Substitutions in a minibinder against NapF

The target is the ferredoxin-type protein NapF from Gammaproteobacteria.

Target sequence: MTDNLSRRGFFRQASGRGDVRRPPWTGDDFTDQCTRCNACIDACPEAILIRGDGGFPEIRFDVNGCTLCGDCVAVCEEAVFDTARPAFPWHASIQSHCLALAGIHCQSCQDACDYNAIQFPPRLGSAPRPELDTDACVGCGACLPACPNNAIALEVANG

Starting binder sequence: MEELEKKIEEILKEFHEIERDRKLSKKERKRLLNEKMKELADYADEYMKLSGMSREEFIKFVAEKFPFFPHPYNLLRAVFKYIQ

The predicted pose of the binder on its target:
Amino acid sequence: MTDNLSRRGFFRQASGRGDVRRPPWTGDDFTDQCTRCNACIDACPEAILIRGDGGFPEIRFDVNGCTLCGDCVAVCEEAVFDTARPAFPWHASIQSHCLALAGIHCQSCQDACDYNAIQFPPRLGSAPRPELDTDACVGCGACLPACPNNAIALEVANG
Amino acid sequence: MEELEKKIEEILKEFHEIERDRKLSKKERKRLLNEKMKELADYADEYMKLSGMSREEFIKFVAEKFPFFPHPYNLLRAVFKYIQ
Repeated sequence: MTDNLSRRGFFRQASGRGDVRRPPWTGDDFTDQCTRCNACIDACPEAILIRGDGGFPEIRFDVNGCTLCGDCVAVCEEAVFDTARPAFPWHASIQSHCLALAGIHCQSCQDACDYNAIQFPPRLGSAPRPELDTDACVGCGACLPACPNNAIALEVANG
Repeated sequence: MEELEKKIEEILKEFHEIERDRKLSKKERKRLLNEKMKELADYADEYMKLSGMSREEFIKFVAEKFPFFPHPYNLLRAVFKYIQ
């Protein structure tokens, strides 16, 4: 009857077609399970979890990415997290305004990626360009703040 | 098999310690994590060959056997790119 769509659905669509970004290892039932105690926000050593709309935790990658440390899981008293699933439903995506795609030498995203999901294969006669391996990308967001031209977005599997 | 499981457990513990070490520079953190991923790839490959487990079965096995490690799916997906 009344569901999360009636409360926040049109704002999410207006904010760039994405869902609200949630802590790692959470599912579509996050708001049904979360008690909004915000222990995970206080526990995150990277300070990337914030109080969002309705008091529910959200994740932002403005300064840091997720280190996948699991501190948020450890402090949560509810059945919100499932660490056997992928941490995030998205992967990094290199946008067209990337400096390296314009021929400028830049490998900052590769340097930030702990999982080697971003490679710059050698190219004869031109600057290397980034190639992203979506199977290796954990969606941690570390490359976003590392990009000097803000050219990295997060894409959800359906997007 | 039991020896391989202990090696896998040891590497997962070391990996997790590196992930939590806030004193490491970004470059040193990446270097150490990559070394552990390659090491884990060797043991994971051998274990899967001996046990007959698929990659998905191995991920589930690791998650159940070593519950102290918080992201076995993500790590092992990255590790598998070293196994060909």

All structures and binding outcomes here are predictions from a modelled interface, not measurements.

The first design changes the binder's histidine 71 to lysine, in a loop where the histidine rests against the target's Trp25 and Leu68. The modelled interaction gets much weaker, so the starting sequence remains the reference for comparison. No reliable binding pose emerges, perhaps because a long, charged side chain is a poor partner for these hydrophobic residues.

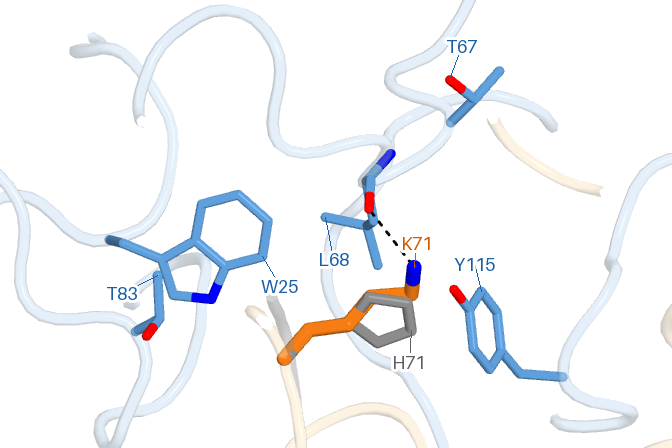
Histidine 71 to lysine near the target's Trp25 and Leu68, with the old side chain gray, the new one orange and target residues blue. In every panel, a dashed line is a polar contact in that particular model; the text follows the consensus of the predictions, so the two can differ.

Asparagine 74 to aspartate alters a helix 4 residue that contacts the target's Pro86, Ala87 and Val138 and hydrogen bonds to the Ala87 backbone. The modelled interaction gets stronger, and this design becomes the reference. Aspartate keeps the same contacts, while binder Arg22 gains a salt bridge to target Glu46 and binder Arg77 a hydrogen bond to the target's Asp135 backbone. A carboxylate may accept the Ala87 hydrogen bond better than an amide does.

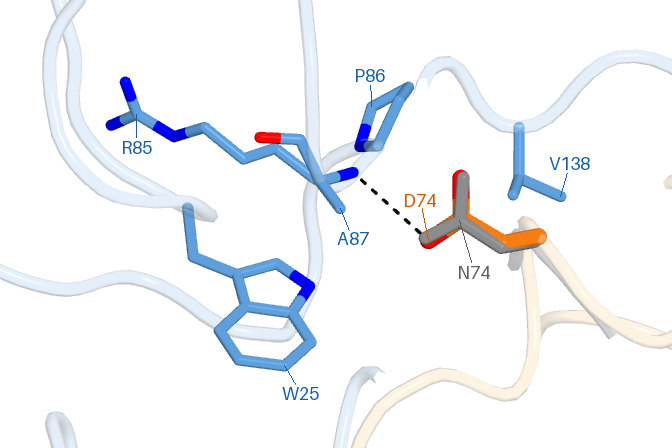
Asparagine 74 to aspartate, with the target's Pro86, Ala87 and Val138.

Next door, tyrosine 73 to histidine replaces a ring that only grazes the target's Thr83, Ala84 and Arg85. The modelled interaction is essentially unchanged, and the reference stays. Histidine settles against target Pro86, but binder Lys81 loses touch with target Ala136, so gain and loss may cancel.

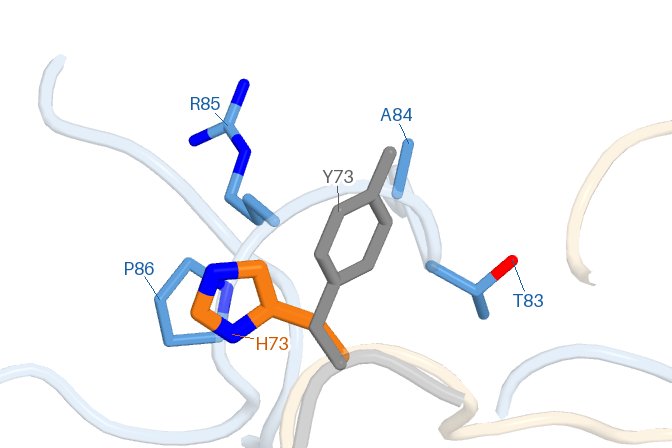
Tyrosine 73 to histidine beside target residues Thr83 to Pro86.

Another design combines arginine 22 to histidine, arginine 29 to tyrosine and proline 72 to leucine. Arg22 contacts the target's Pro45 and pairs with Glu46, Arg29 in helix 2 contacts its Thr67 and pairs with Asp114, and Pro72 brushes its Thr83. Together they make the modelled interaction far weaker and are dropped. The binder has no dependable pose. Lost salt bridges or a looser start to helix 4 could be responsible, but the effects cannot be separated.

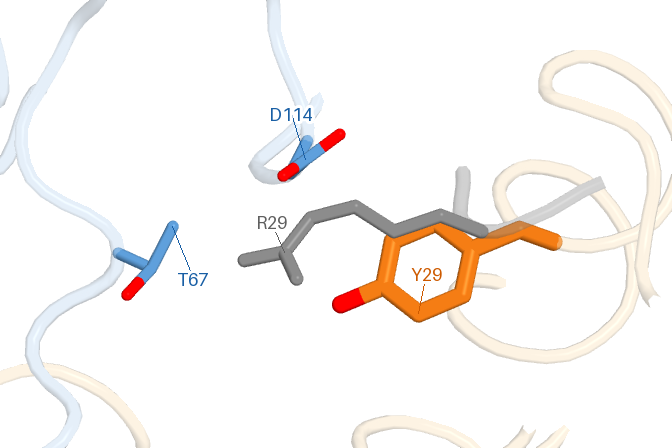
Arginine 29 to tyrosine, with the target's Thr67 and Asp114.

Glutamate 19 to methionine comes with histidine 71 to alanine and tyrosine 73 to histidine. In the reference, Glu19 in helix 1 hydrogen bonds to the target's Tyr115, His71 lies against its Trp25 and Leu68, and Tyr73 skims residues 83 to 85. The result is a stronger modelled interaction, and all three carry into the new reference.

Met19 packs against the target's Leu68 and Cys69 and makes a backbone hydrogen bond to Thr67. Ala71 still touches target Leu68, and His73 meets target Arg85 and Pro86. Binder His16 and Arg77 gain hydrogen bonds to the target backbone, while Arg22 and Arg29 lose their salt bridges. A closer hydrophobic fit around Leu68 is a plausible cause. His73 made little difference alone, which points toward the other two substitutions without singling out either.

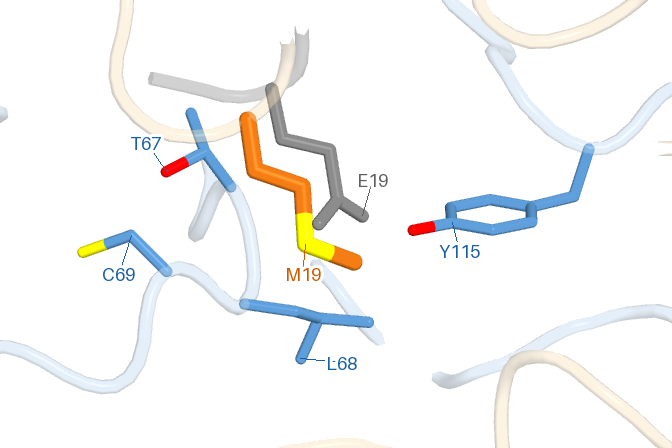
Glutamate 19 to methionine, with the target's Thr67, Leu68, Cys69 and Tyr115.

In helix 4, alanine 78 to aspartate changes a small side chain that sits against the target's Tyr115. The modelled interaction weakens sharply, and alanine stays. Asp78 contacts target Ala136 instead, and binder Arg77 loses its bonds to the backbone of target Asp135 and Cys137. Putting a charge into this nonpolar contact probably shifts the helix.

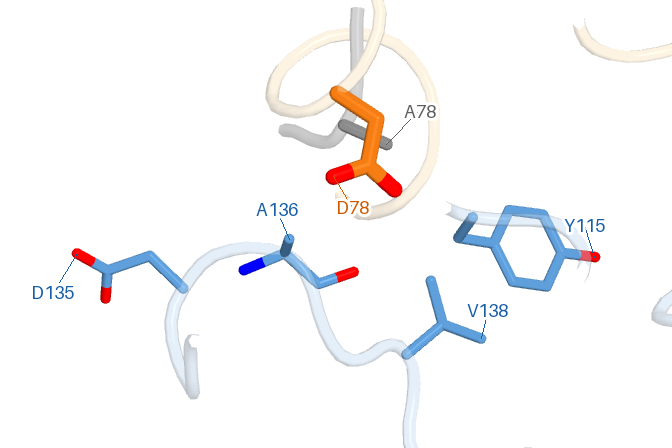
Alanine 78 to aspartate near the target's Tyr115, Asp135 and Ala136.

The next design has alanine 71 to valine, aspartate 74 to isoleucine and arginine 77 to glutamine. Ala71 and Asp74 both touch the target's Leu68, and Asp74 also holds its site around Ala87, while Arg77 bonds to the target backbone at Asp135 and Cys137. A much weaker modelled interaction leaves the reference in place. No convincing pose is found. Isoleucine's side chain cannot hydrogen bond, which makes it a suspect, though either companion could contribute.

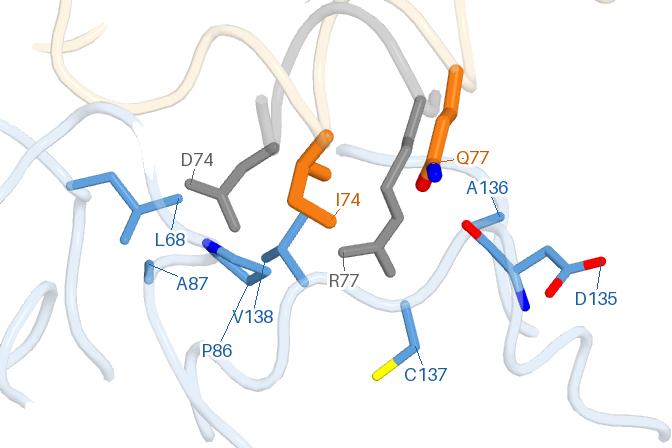
Aspartate 74 to isoleucine and arginine 77 to glutamine, with the target's Pro86, Ala87, Asp135 and Cys137.

Proline 72 to tryptophan puts a large ring at the start of helix 4, where proline only brushes the target's Thr83. The modelled interaction gets weaker, so proline is kept. Tryptophan finds no lasting contact, although binder Pro70 now reaches Thr83. Proline may matter here for shaping the binder's backbone.

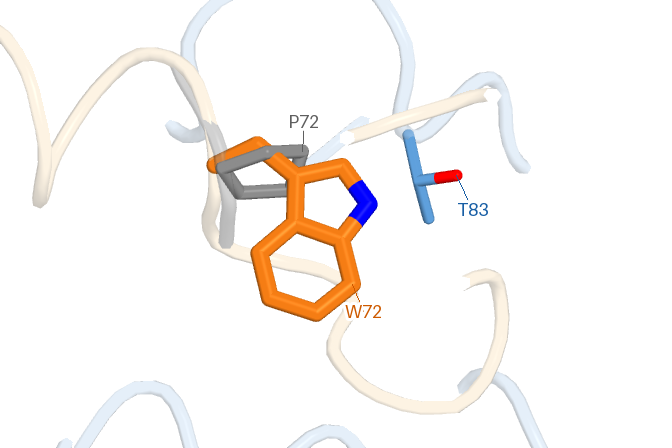
Proline 72 to tryptophan beside the target's Thr83.

With arginine 20 to tyrosine, the residue replaced is one in helix 1 that lies against the target's Cys69 and forms a salt bridge with its Asp71. This weakens the modelled interaction greatly and is not carried forward. Tyrosine hydrogen bonds to the target backbone from Thr67 to Cys69, but the salt bridge goes, as do bonds from binder His16 and Met19 to that same stretch. It seems to displace its neighbours while giving up a useful charge pair.

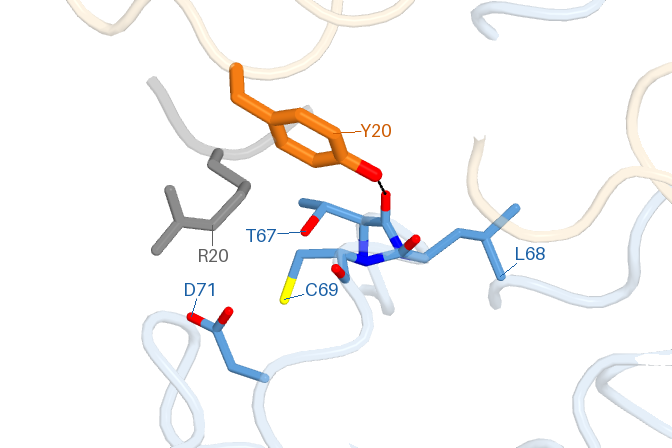
Arginine 20 to tyrosine, with the target's Thr67, Leu68, Cys69 and Asp71.

Asparagine 34 to glutamine lengthens a helix 2 side chain that hydrogen bonds to the target's Asn116 and Asp114 backbone. The modelled interaction holds about level, and asparagine remains. Glutamine keeps the Asp114 bond, while both it and binder Tyr82 go without bonds to Asn116, suggesting that those add little.

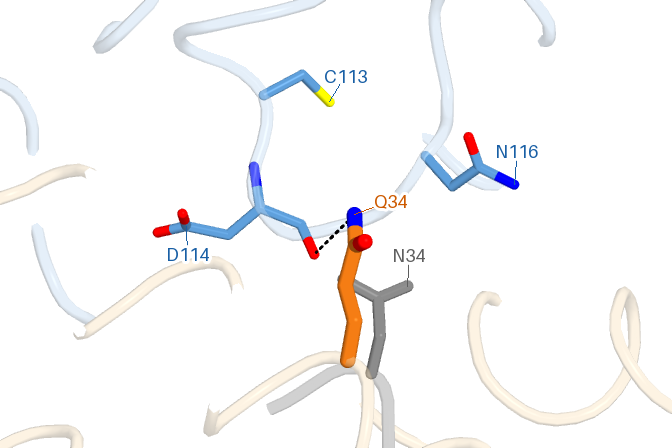
Asparagine 34 to glutamine, with the target's Asp114 and Asn116.

Lysine 81 to tyrosine changes a helix 4 residue that pairs with the target's Asp133 and Asp135 and touches Ala136. Here the modelled interaction is weaker, and the reference keeps lysine. Tyrosine makes no persistent contact, so the likely cost is the positive charge facing this acidic patch.

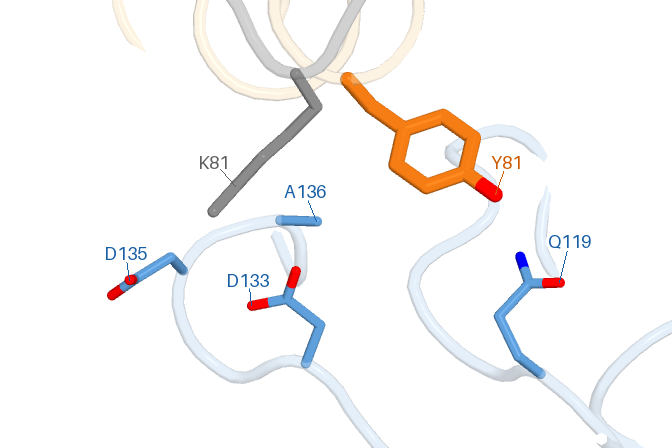
Lysine 81 to tyrosine near the target's Asp133, Asp135 and Ala136.

In helix 2, leucine 33 to methionine replaces a side chain resting on the target's Asp114. The modelled interaction strengthens, making this the reference. Methionine reaches target Tyr115 as well as Asp114, binder Arg29 regains its salt bridge to Asp114, and binder Met19 adds packing against target Thr67. The longer, unbranched chain probably fits against the aromatic ring where leucine falls short.

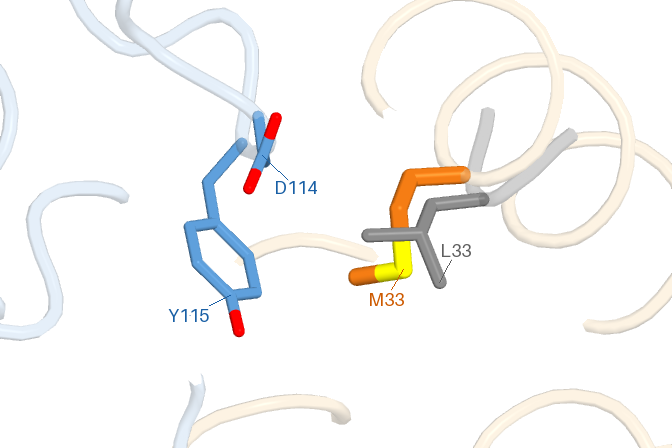
Leucine 33 to methionine, with the target's Asp114 and Tyr115.

Arginine 22 to tryptophan alters a loop residue that now contacts only the target's Pro45. There is no appreciable change in the modelled interaction, and arginine stays. Tryptophan just skims target Pro45 and Glu46, so this position appears to contribute little in the current reference.

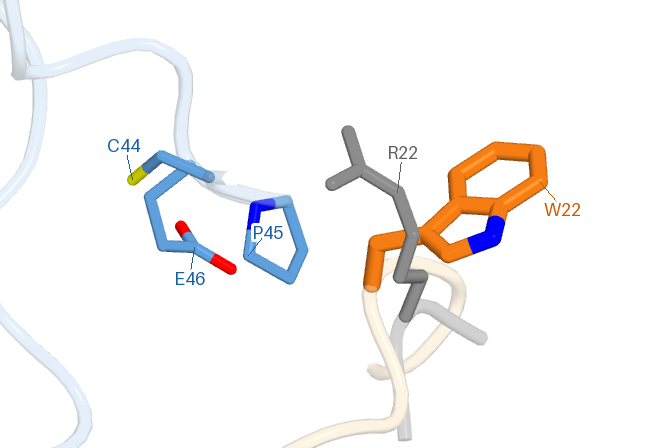
Arginine 22 to tryptophan beside the target's Pro45 and Glu46.

Asparagine 34 to isoleucine is then combined with methionine 37 to leucine and alanine 71 to serine. The old residues respectively bond to the target's Asp114 backbone, lie against its Tyr115 and touch its Leu68. The combination yields a weaker modelled interaction and is set aside. Ile34 packs against target Tyr115 and Asn116 without the backbone bond, Leu37 stays on Tyr115, and Ser71 trades Leu68 for a hydrogen bond to target Trp25. The lost backbone bond may matter, but no substitution is tested alone.

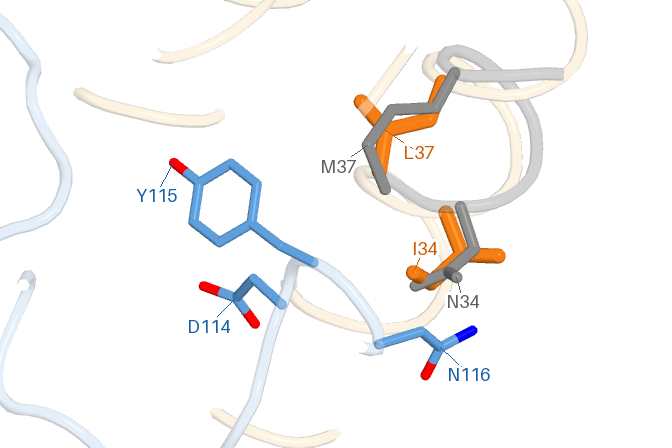
Asparagine 34 to isoleucine and methionine 37 to leucine, with the target's Asp114, Tyr115 and Asn116.

Proline 70 to tryptophan enlarges a loop residue that contacts the target's Trp25 and Gly70 and makes a backbone hydrogen bond to Trp25. The modelled interaction gets weaker, and proline is retained. Tryptophan reaches further, to target Val73, Thr83 and the Cys69 backbone, but the Trp25 bond disappears and binder His16 and Met19 lose their hold on Cys69. The bulky ring may crowd helix 1 away.

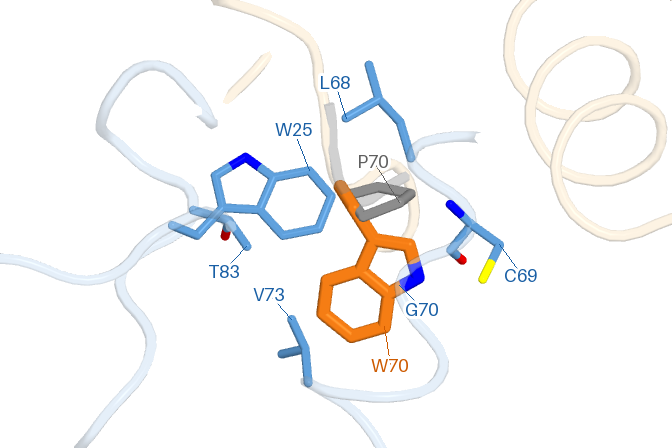
Proline 70 to tryptophan among the target's Trp25, Cys69, Gly70, Val73 and Thr83.

Arginine 77 to threonine shortens the helix 4 side chain bonded to the target backbone at Asp135 and Cys137. The modelled interaction comes out about the same, and the reference stands. Threonine hardly reaches Asp135, and binder His73 lets go of target Ala84. Binder Asp74 gains a hydrogen bond to target Trp25 and binder Pro70 a contact with target Cys69, which may compensate.

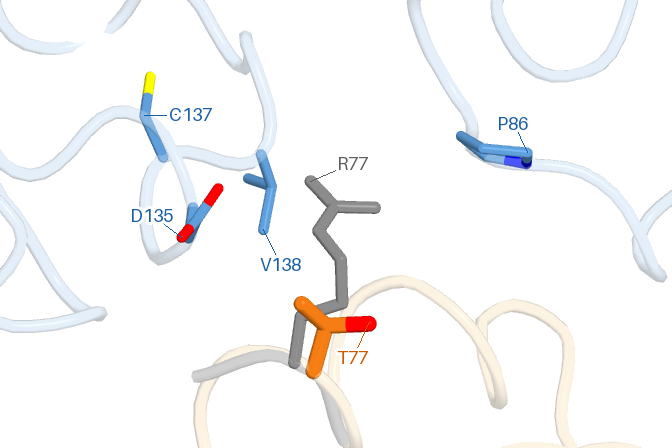
Arginine 77 to threonine near the target's Asp135 and Cys137.

The best design overall is the reference reached with leucine 33 to methionine, which also carries Met19, Ala71, His73 and Asp74. Its modelled interaction is much stronger than that of the starting binder, and its interface is predicted with confidence.

Final binder sequence: MEELEKKIEEILKEFHEIMRDRKLSKKERKRLMNEKMKELADYADEYMKLSGMSREEFIKFVAEKFPFFPAPHDLLRAVFKYIQ

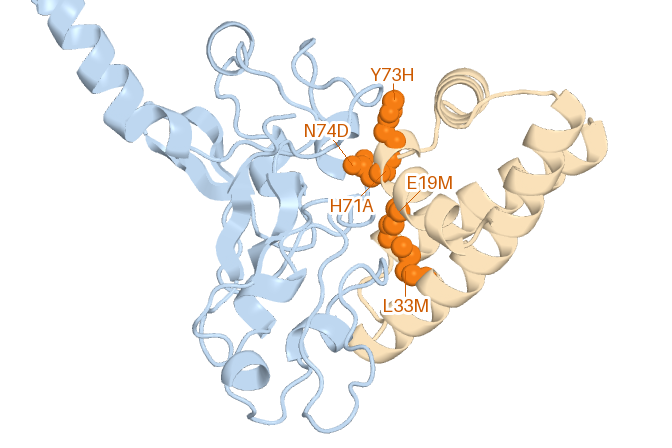
The final complex, with the target pale blue, the binder pale orange and side chains that differ from the start as orange spheres.

The predictions favor a binder that combines nonpolar packing with hydrogen bonds to the target's loop backbones. Around the target's Tyr115, that means methionine at binder position 33, a hydrophobic residue at 37 and alanine at 78, with an amide at 34 bonding to the Asp114 backbone. Around the target's Trp25 and Thr67 to Gly70, they favor His16 and Pro70, plus Met19 and Ala71, although those two are supported only as part of a combination. Aspartate suits position 74, against the target's Ala87. Positive charges belong at 20, facing target Asp71, and at 81, facing target Asp133 and Asp135, with Arg29 also pairing with target Asp114.

Positions 22, 73 and 77 tolerate the single substitutions tried. The predictions argue against lysine at 71, aspartate at 78, tryptophan in place of Pro70 or Pro72, and tyrosine in place of Arg20 or Lys81. Extra contacts from a large ring at 20 or 70 come with losses for its neighbours and a weaker modelled interaction.